The target is a TerB family tellurite resistance protein from an unclassified Pseudoalteromonas.

Target sequence: MLSHIKKLFQAAQQQPHAADSLDFNTALAALLVEVMRADGELHDAEFDKIAELLQVRCELPKEQVTALVERAQQLVEEAVDMFSFAKQINNYTSDIERIEIIELLWHVAFADGQLDSHEEHIIRKIAGLFYVAHADFISAKLAAENAKNG

Starting minibinder sequence: MSYEEFLEIIRDFLSQFGGDADITVDFDDNYSAALIEVGDDYYLFDYDDDDGYLELYYREDGRFRLLRRRRLRQ

Predicted structure:
Amino acid sequence: MLSHIKKLFQAAQQQPHAADSLDFNTALAALLVEVMRADGELHDAEFDKIAELLQVRCELPKEQVTALVERAQQLVEEAVDMFSFAKQINNYTSDIERIEIIELLWHVAFADGQLDSHEEHIIRKIAGLFYVAHADFISAKLAAENAKNG
Amino acid sequence: MSYEEFLEIIRDFLSQFGGDADITVDFDDNYSAALIEVGDDYYLFDYDDDDGYLELYYREDGRFRLLRRRRLRQ
Repeated sequence: MLSHIKKLFQAAQQQPHAADSLDFNTALAALLVEVMRADGELHDAEFDKIAELLQVRCELPKEQVTALVERAQQLVEEAVDMFSFAKQINNYTSDIERIEIIELLWHVAFADGQLDSHEEHIIRKIAGLFYVAHADFISAKLAAENAKNG
Repeated sequence: MSYEEFLEIIRDFLSQFGGDADITVDFDDNYSAALIEVGDDYYLFDYDDDDGYLELYYREDGRFRLLRRRRLRQ
């Protein structure tokens, strides 16, 4: 289980952030949206999969998850690139937490069934922005693949 | 390196442990990797066809650390 980032979600929920600052939960949800969207759009099935992942693996309440993913989707539509989302996450996280985030991204990519090259490319780019070493990147992929259990 | 050759390397490695292992393998034309769980321990084999090195990692404190590196192909 993603024990370190669950604690981070709990802390972020209890701390109001300054206006205009991007909070951790929203930045992470934006990265999940970036991985899953096609042609610049997130369709309902992909939305539901992100929401389910956040509820089940990150233990976030359903009402909060829906609002969070909707806000993240809007931010992704407005953003030039994912760099600002990754920067915000780097400010809040340790190396271990960033590896767990990469594993979470792999979980969402495998949730569609067969992994496509777009999803893998985006996750690899995010891992680079997080300074995640190759061994940790590959092990996170294999761990998420094994947890799906075909 | 062939899939069967990769599995033989993993099998030889596992012979030092006296229990069940959970193994997930990613194998394609350019690269091979295997995540191995034995009890509470995790190991990663990583072979890059471009440079011909086989690497073995052990997970400590949530991070994989290189244990061994061997060149299998020139």

Nothing here has been measured: all structures and effects on binding are a model's predictions.

## Trial 1: Asp26→Glu

With Asp26→Glu, predicted binding suffers. Asp26, on the binder's first strand, forms a salt bridge with target Lys141 and rests against target Leu142. Glutamate keeps the charge and adds a methylene, yet the variant cannot be placed reliably on the target, so the cause is unclear. The starting design remains the parent sequence, the best so far and the basis for the next swap.

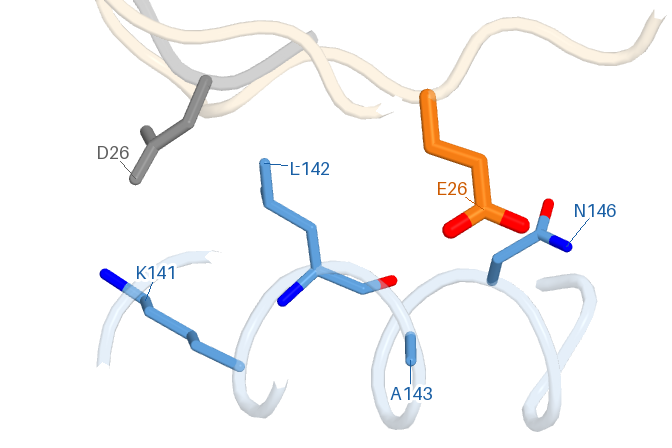
Asp26→Glu, overlaid on the parent's pose near target Lys141, Leu142, Ala143 and Asn146, with the old side chain gray, the new one orange and target residues blue. Each close-up shows one of several predicted models, with close polar atoms joined by dashes; the text follows the consensus of the predictions, so the two can differ.

## Trial 2: Leu35→Val

Leu35→Val leaves the binder's modelled hold looser than that of the parent sequence. From the second strand, binder Leu35 makes hydrophobic contact with target Leu142 and Ala143. The variant has no dependable pose, but valine may simply be too short to reach this patch. Leucine stays.

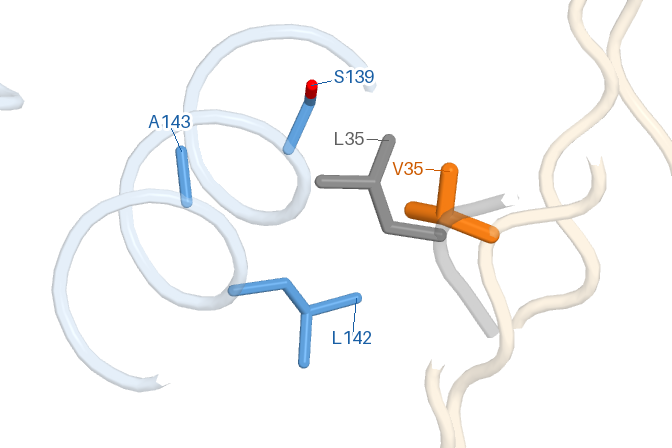
Leu35→Val beside target Ser139, Leu142 and Ala143.

## Trial 3: Asp22→Glu

The predicted affinity of Asp22→Glu shows no real departure from the parent sequence. Either side chain at this first-strand position hydrogen bonds to target Asn146, which suggests some tolerance for length. Elsewhere, binder Asp26 now lies near the like charge of target Glu145. The swap is not kept.

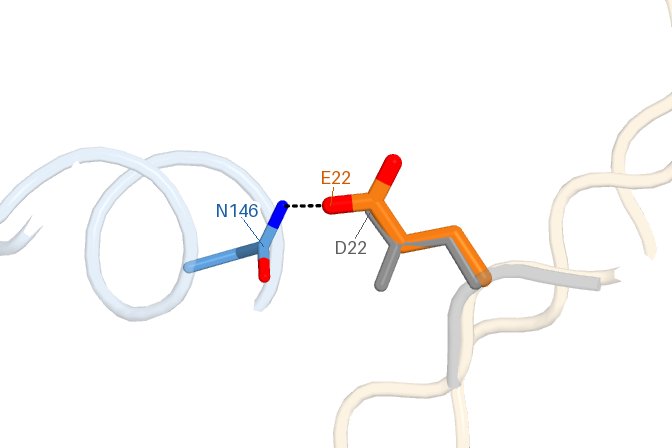
Asp22→Glu beside target Asn146.

## Trial 4: Tyr31→Ile

Tyr31→Ile, in the binder's second strand, is predicted to disfavor binding. The tyrosine lies against target Ile138, whereas the isoleucine variant finds no convincing placement. A branched aliphatic group, although hydrophobic, may be a poor substitute for a long, flat side chain with a polar tip. Tyrosine stays.

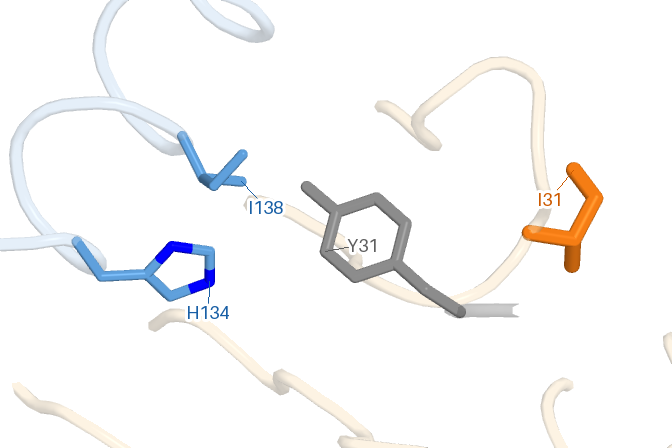
Tyr31→Ile, overlaid on the parent's pose near target His134 and Ile138.

## Trial 5: Tyr57→Met

For Tyr57→Met, computed binding suffers. Tyr57, on the binder's fourth strand, covers target Ala135. A broad ring may suit the shallow surface of an alanine better than a flexible chain does, though the variant's pose is too uncertain to confirm this. The swap is dropped.

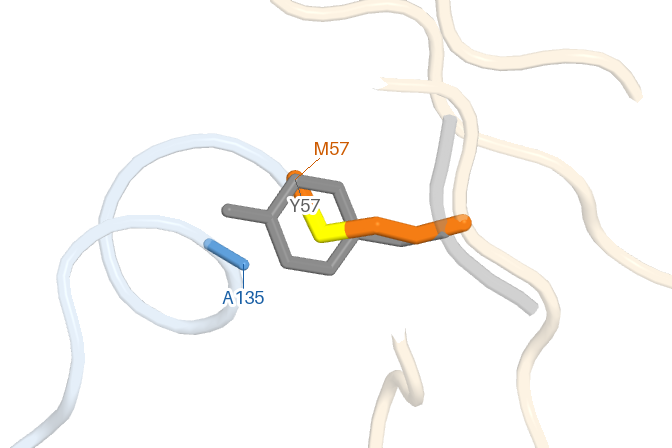
Tyr57→Met beside target Ala135.

## Trial 6: Tyr57→Trp

Tyr57→Trp loosens the predicted hold relative to the parent sequence. No trustworthy pose shows what becomes of the contact with target Ala135. Since both a flexible chain and a larger ring lose ground, tyrosine's particular shape or polarity probably matters, and it is retained.

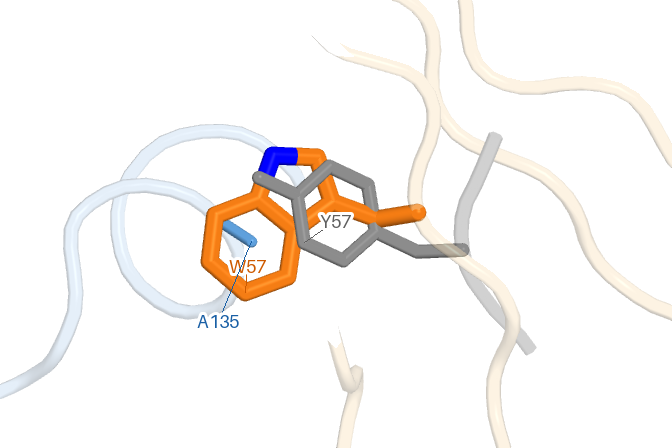
Tyr57→Trp beside target Ala135.

## Trial 7: Glu37→Gln

The expected affinity of Glu37→Gln is an improvement over the parent sequence. Neither residue at this second-strand position touches the target consistently, so contacts do not explain the gain. The amide removes a negative charge from an acidic binder, which might ease repulsion within it or toward the target. Gln37 is carried forward.

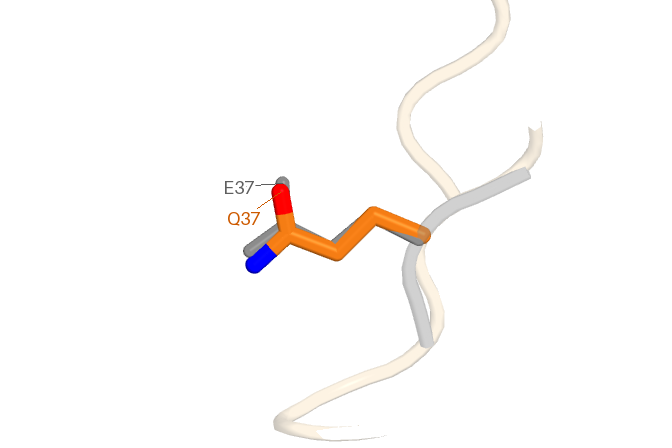
Glu37→Gln, with no target residue near enough to draw.

## Trial 8: Ala33→Val

Ala33→Val, in the binder's second strand, strongly disfavors predicted binding. The alanine only grazes target Ile138 and Leu142, and with valine the complex has no reliable arrangement. A light contact need not mean spare room: the added methyl groups may keep the surfaces from closing together. Alanine stays.

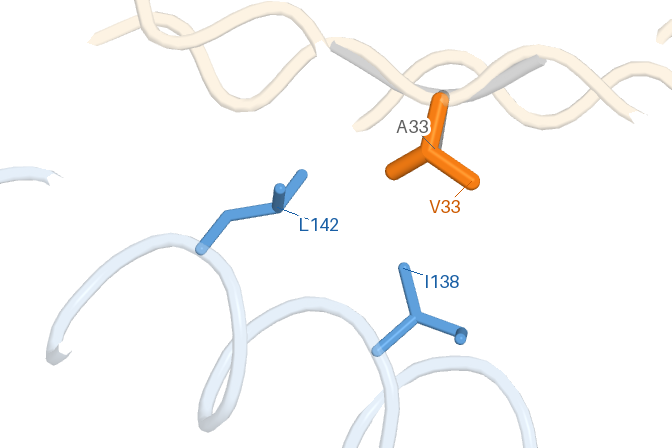
Ala33→Val, overlaid on the parent's pose near target Ile138 and Leu142.

## Trial 9: Phe64→Trp

With Phe64→Trp, modelled binding suffers badly. Phe64, on the binder's fifth strand, leans on target Ser139 and makes a backbone hydrogen bond to target Asp136. The variant's placement is uncertain, but the bulkier indole plausibly cannot fit where the chains approach so closely. The parent sequence is unchanged.

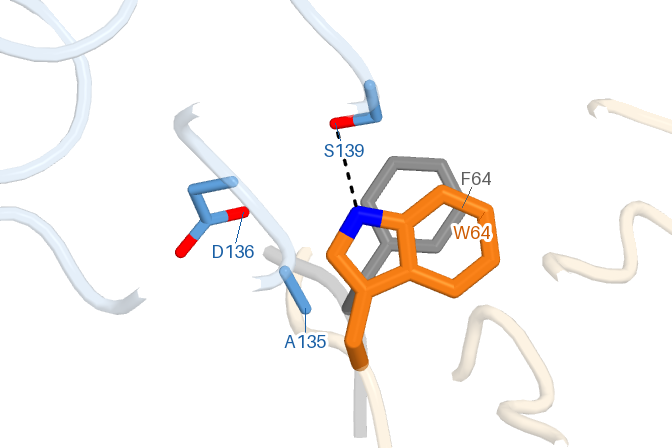
Phe64→Trp beside target Ala135, Asp136 and Ser139.

## Trial 10: Tyr31→Phe

Tyr31→Phe leaves the computed hold far looser. In the parent sequence, Tyr31 sits against target His134 and Ile138, while the variant yields no credible pose. Only the hydroxyl is removed, so that group seems important, although these packing contacts do not reveal why. Tyrosine is kept.

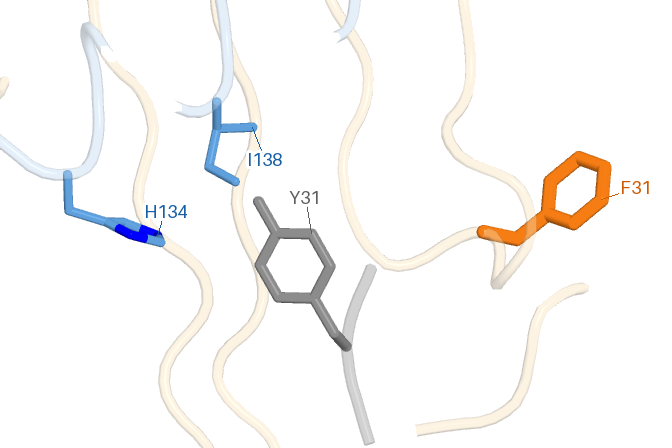
Tyr31→Phe, overlaid on the parent's pose near target His134 and Ile138.

## Trial 11: Thr24→Tyr

Predicted affinity for Thr24→Tyr declines from the parent sequence. Thr24, on the binder's first strand, nestles against target Leu142, Glu145 and Asn146 and hydrogen bonds to the last of these. Tyrosine keeps only the packing with Asn146, and binder Asp22 also loses its bond to that residue. The long ring probably carries its hydroxyl beyond the useful position, and the swap is dropped.

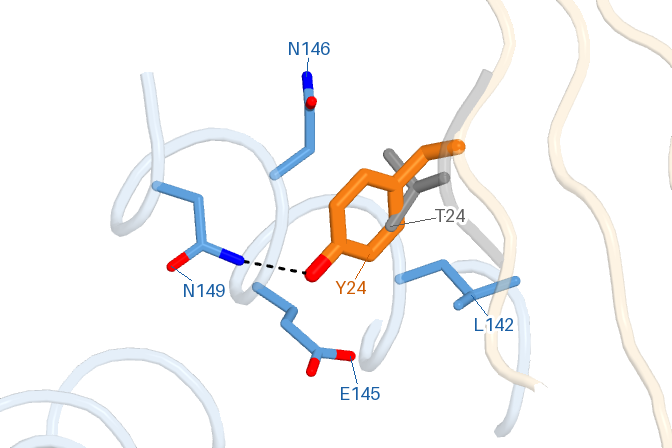
Thr24→Tyr beside target Leu142, Glu145, Asn146 and Asn149.

## Trial 12: Asp26→Tyr

Asp26→Tyr, in the binder's first strand, has a roughly neutral influence on predicted binding. The residue gives up its salt bridge to target Lys141 and its contact with target Leu142, settling against target Asn146 instead. Binder Asp22 and Thr24 lose their hydrogen bonds to Asn146, and Thr24 leaves Leu142. Similar outcomes can thus hide quite different contacts. The swap is not adopted.

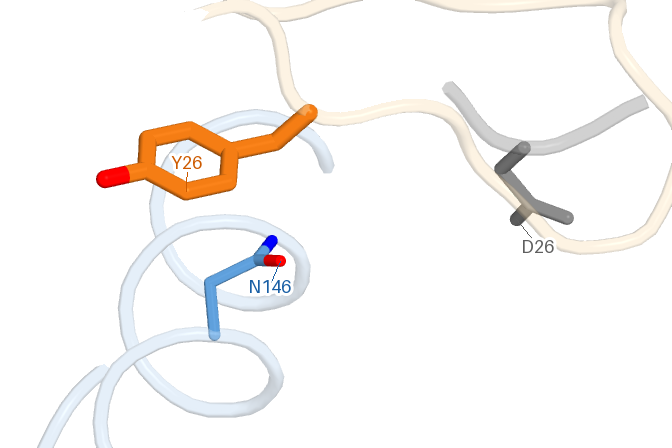
Asp26→Tyr near target Asn146, with the parent overlaid on the new pose.

## Trial 13: Asp22→Ser/Asp26→Glu/Arg70→Ile

With Asp22→Ser/Asp26→Glu/Arg70→Ile, predicted binding improves. Binder Ser22 preserves the hydrogen bond to target Asn146. Binder Glu26 keeps the salt bridge to target Lys141, though it leaves target Leu142 and approaches the like-charged target Glu145. Position 70, on the binder's fifth strand, has no lasting target contact before or after. Meanwhile, binder Tyr31 gains hydrogen bonds to target Glu120 and Arg124, along with packing against Glu120.

All three swaps enter the parent sequence, and none can be credited individually. Asp26→Glu was unfavorable alone in trial 1, so either its effect depends on context or the other changes outweigh it.

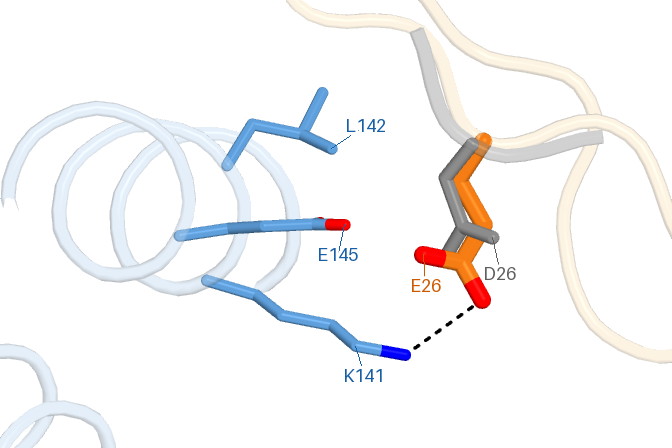
Asp26→Glu beside target Lys141, Leu142 and Glu145.

## Trial 14: Thr24→Pro

Thr24→Pro leaves the modelled hold much looser than that of the parent sequence. Threonine's contacts with target Leu142, Glu145 and Asn146 vanish. Binder Glu26 trades its salt bridge with target Lys141 for contact with Asn146, binder Tyr31 loses target Glu120, and binder Asp29 nears the negative Glu145. Proline lacks both a hydroxyl and a backbone NH, and may distort the strand enough to shift the interface. Threonine stays.

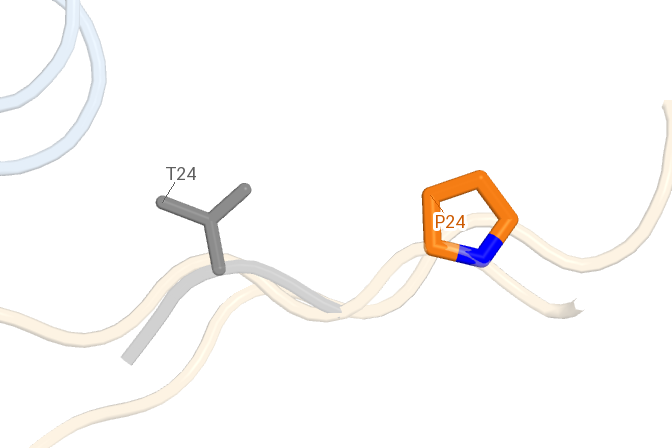
Thr24→Pro, with the parent overlaid on the new pose and no target residue near enough to draw.

## Trial 15: Ala33→Asp/Asp46→Glu/Arg63→Met

Expected affinity for Ala33→Asp/Asp46→Glu/Arg63→Met falls far below that of the parent sequence. The binder adopts a different pose, in which its Asp33 hydrogen bonds to target His134. Its third-strand residue 46, which previously bonded to that histidine, now merely rests against it. Binder Met63 only brushes target Ser139, and arginine's salt bridge to target Asp95 is gone. Introducing a charge beside target Ile138 and Leu142 could be costly, but the swaps cannot be separated. None is kept.

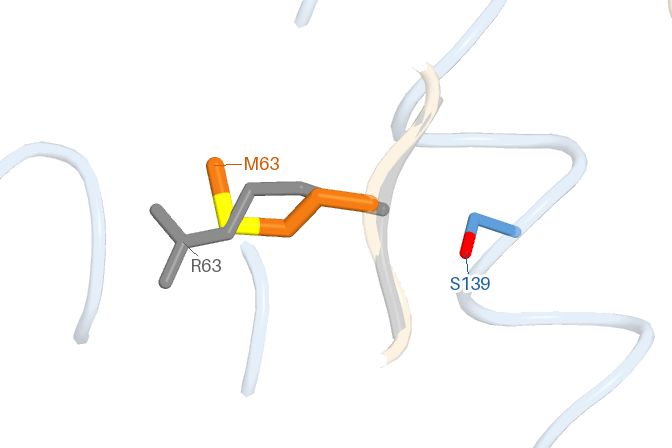
Arg63→Met near target Ser139, with the parent overlaid on the new pose.

## Trial 16: Arg63→Tyr

Arg63→Tyr, in the binder's fifth strand, is computed to disfavor binding. Arginine pairs with target Asp95, whereas tyrosine spreads over target Asp95, Ile96 and Ile99 without a salt bridge. The extra packing apparently does not repay the loss of the positive charge. Arginine stays.

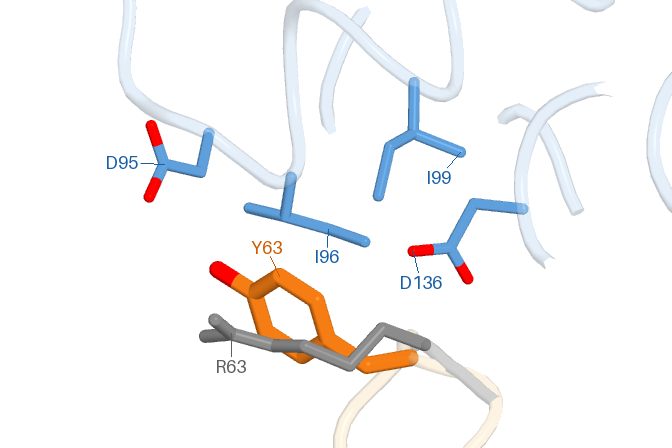
Arg63→Tyr beside target Asp95, Ile96, Ile99 and Asp136.

## Trial 17: Phe64→Met

For Phe64→Met, modelled binding improves. Methionine retains the backbone hydrogen bond to target Asp136 and the contact with target Ser139, and adds packing against target Ala135 and Asp136. Elsewhere, binder Glu26 meets target Leu142 and binder Arg63 meets target Ile96, while binder Thr24 loses its packing with target Asn146 but keeps the hydrogen bond. A flexible chain may follow this helical surface better than a rigid ring, consistent with tryptophan's poor showing. Met64 joins the parent sequence.

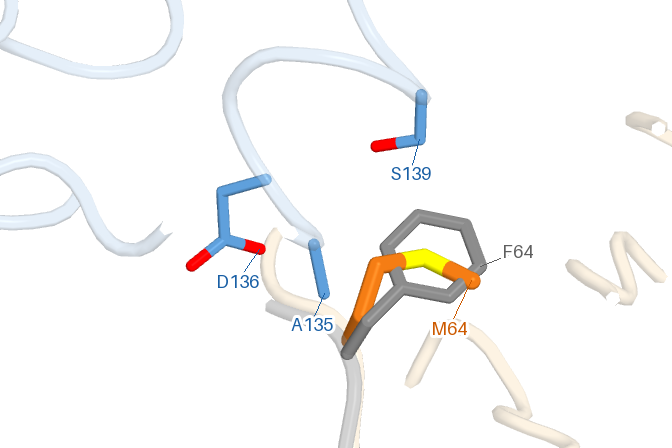
Phe64→Met beside target Ala135, Asp136 and Ser139.

## Trial 18: Thr24→Pro

On the updated parent sequence, Thr24→Pro again leaves the predicted hold far looser. Proline touches target Asn146 but loses threonine's hydrogen bond to it and the packing with target Leu142 and Glu145. Binder Ser22 also loses its bond to Asn146, and binder Tyr31 parts from target Phe137. A large loss in both backgrounds suggests that proline is ill suited to this strand position. The swap is discarded.

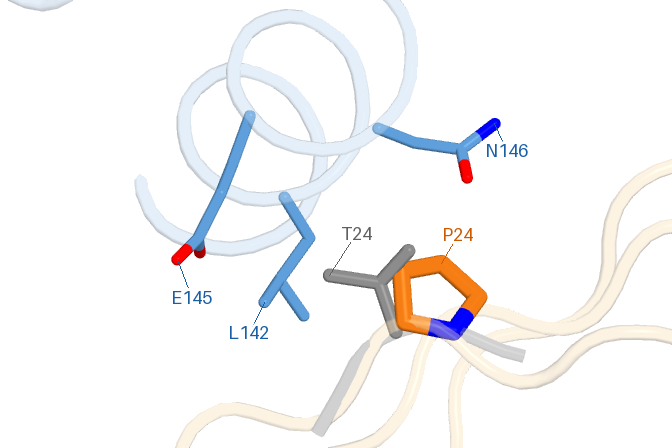
Thr24→Pro beside target Leu142, Glu145 and Asn146.

## What the target wants

The best design is the one from trial 17. It carries Asp22→Ser/Asp26→Glu/Glu37→Gln/Phe64→Met/Arg70→Ile, has a confidently modelled interface and is predicted to bind far better than the start.

Final sequence: MSYEEFLEIIRDFLSQFGGDASITVEFDDNYSAALIQVGDDYYLFDYDDDDGYLELYYREDGRMRLLRRIRLRQ

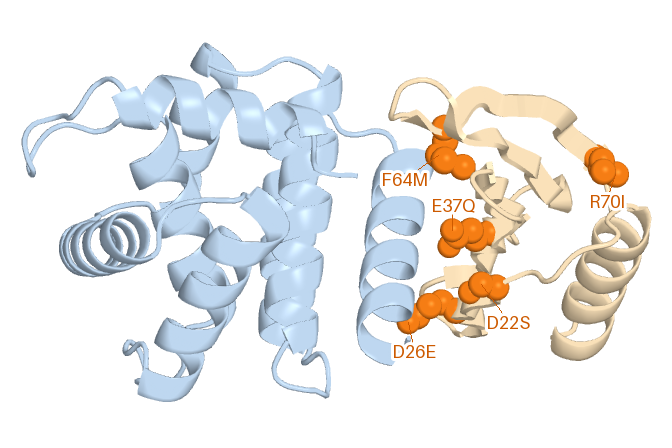
The final complex, with the target pale blue, the binder pale orange and side chains that differ from the start shown as orange spheres.

The predictions favor binder strands laid against the target's helical stretch from His134 to Asn146. In the hydrophobic middle, they prefer binder Leu35 against target Leu142 and Ala143, binder Tyr57 over target Ala135, and a small alanine at binder position 33. Binder Leu44, never varied, adds contact with target Ala135 and Ile138. At binder position 64, flexible methionine does better than either aromatic residue tried.

Around this center, the preferences are more polar. Binder position 31 favors tyrosine, which lies against target His134, Phe137, Ile138 and Lys141 and hydrogen bonds to target Glu120 and Arg124. Binder positions 22 and 24 supply hydrogen bonds to target Asn146, with some latitude at 22 and a preference for compact threonine at 24. Binder Asp46 bonds to target His134. An acid at binder position 26 pairs with target Lys141, although tyrosine does about as well as aspartate there. Arginine is preferred to tyrosine at binder position 63, even though the final model shows it against target Ile96 without the earlier salt bridge. Away from direct contact, binder position 37 favors glutamine over glutamate.

In the binder, the predictions argue against proline or tyrosine at 24, losing the hydroxyl at 31, valine at 33 or 35, methionine at 57, and tryptophan at 57 or 64. This surface appears to reward close fit and well-placed polar groups more than added bulk.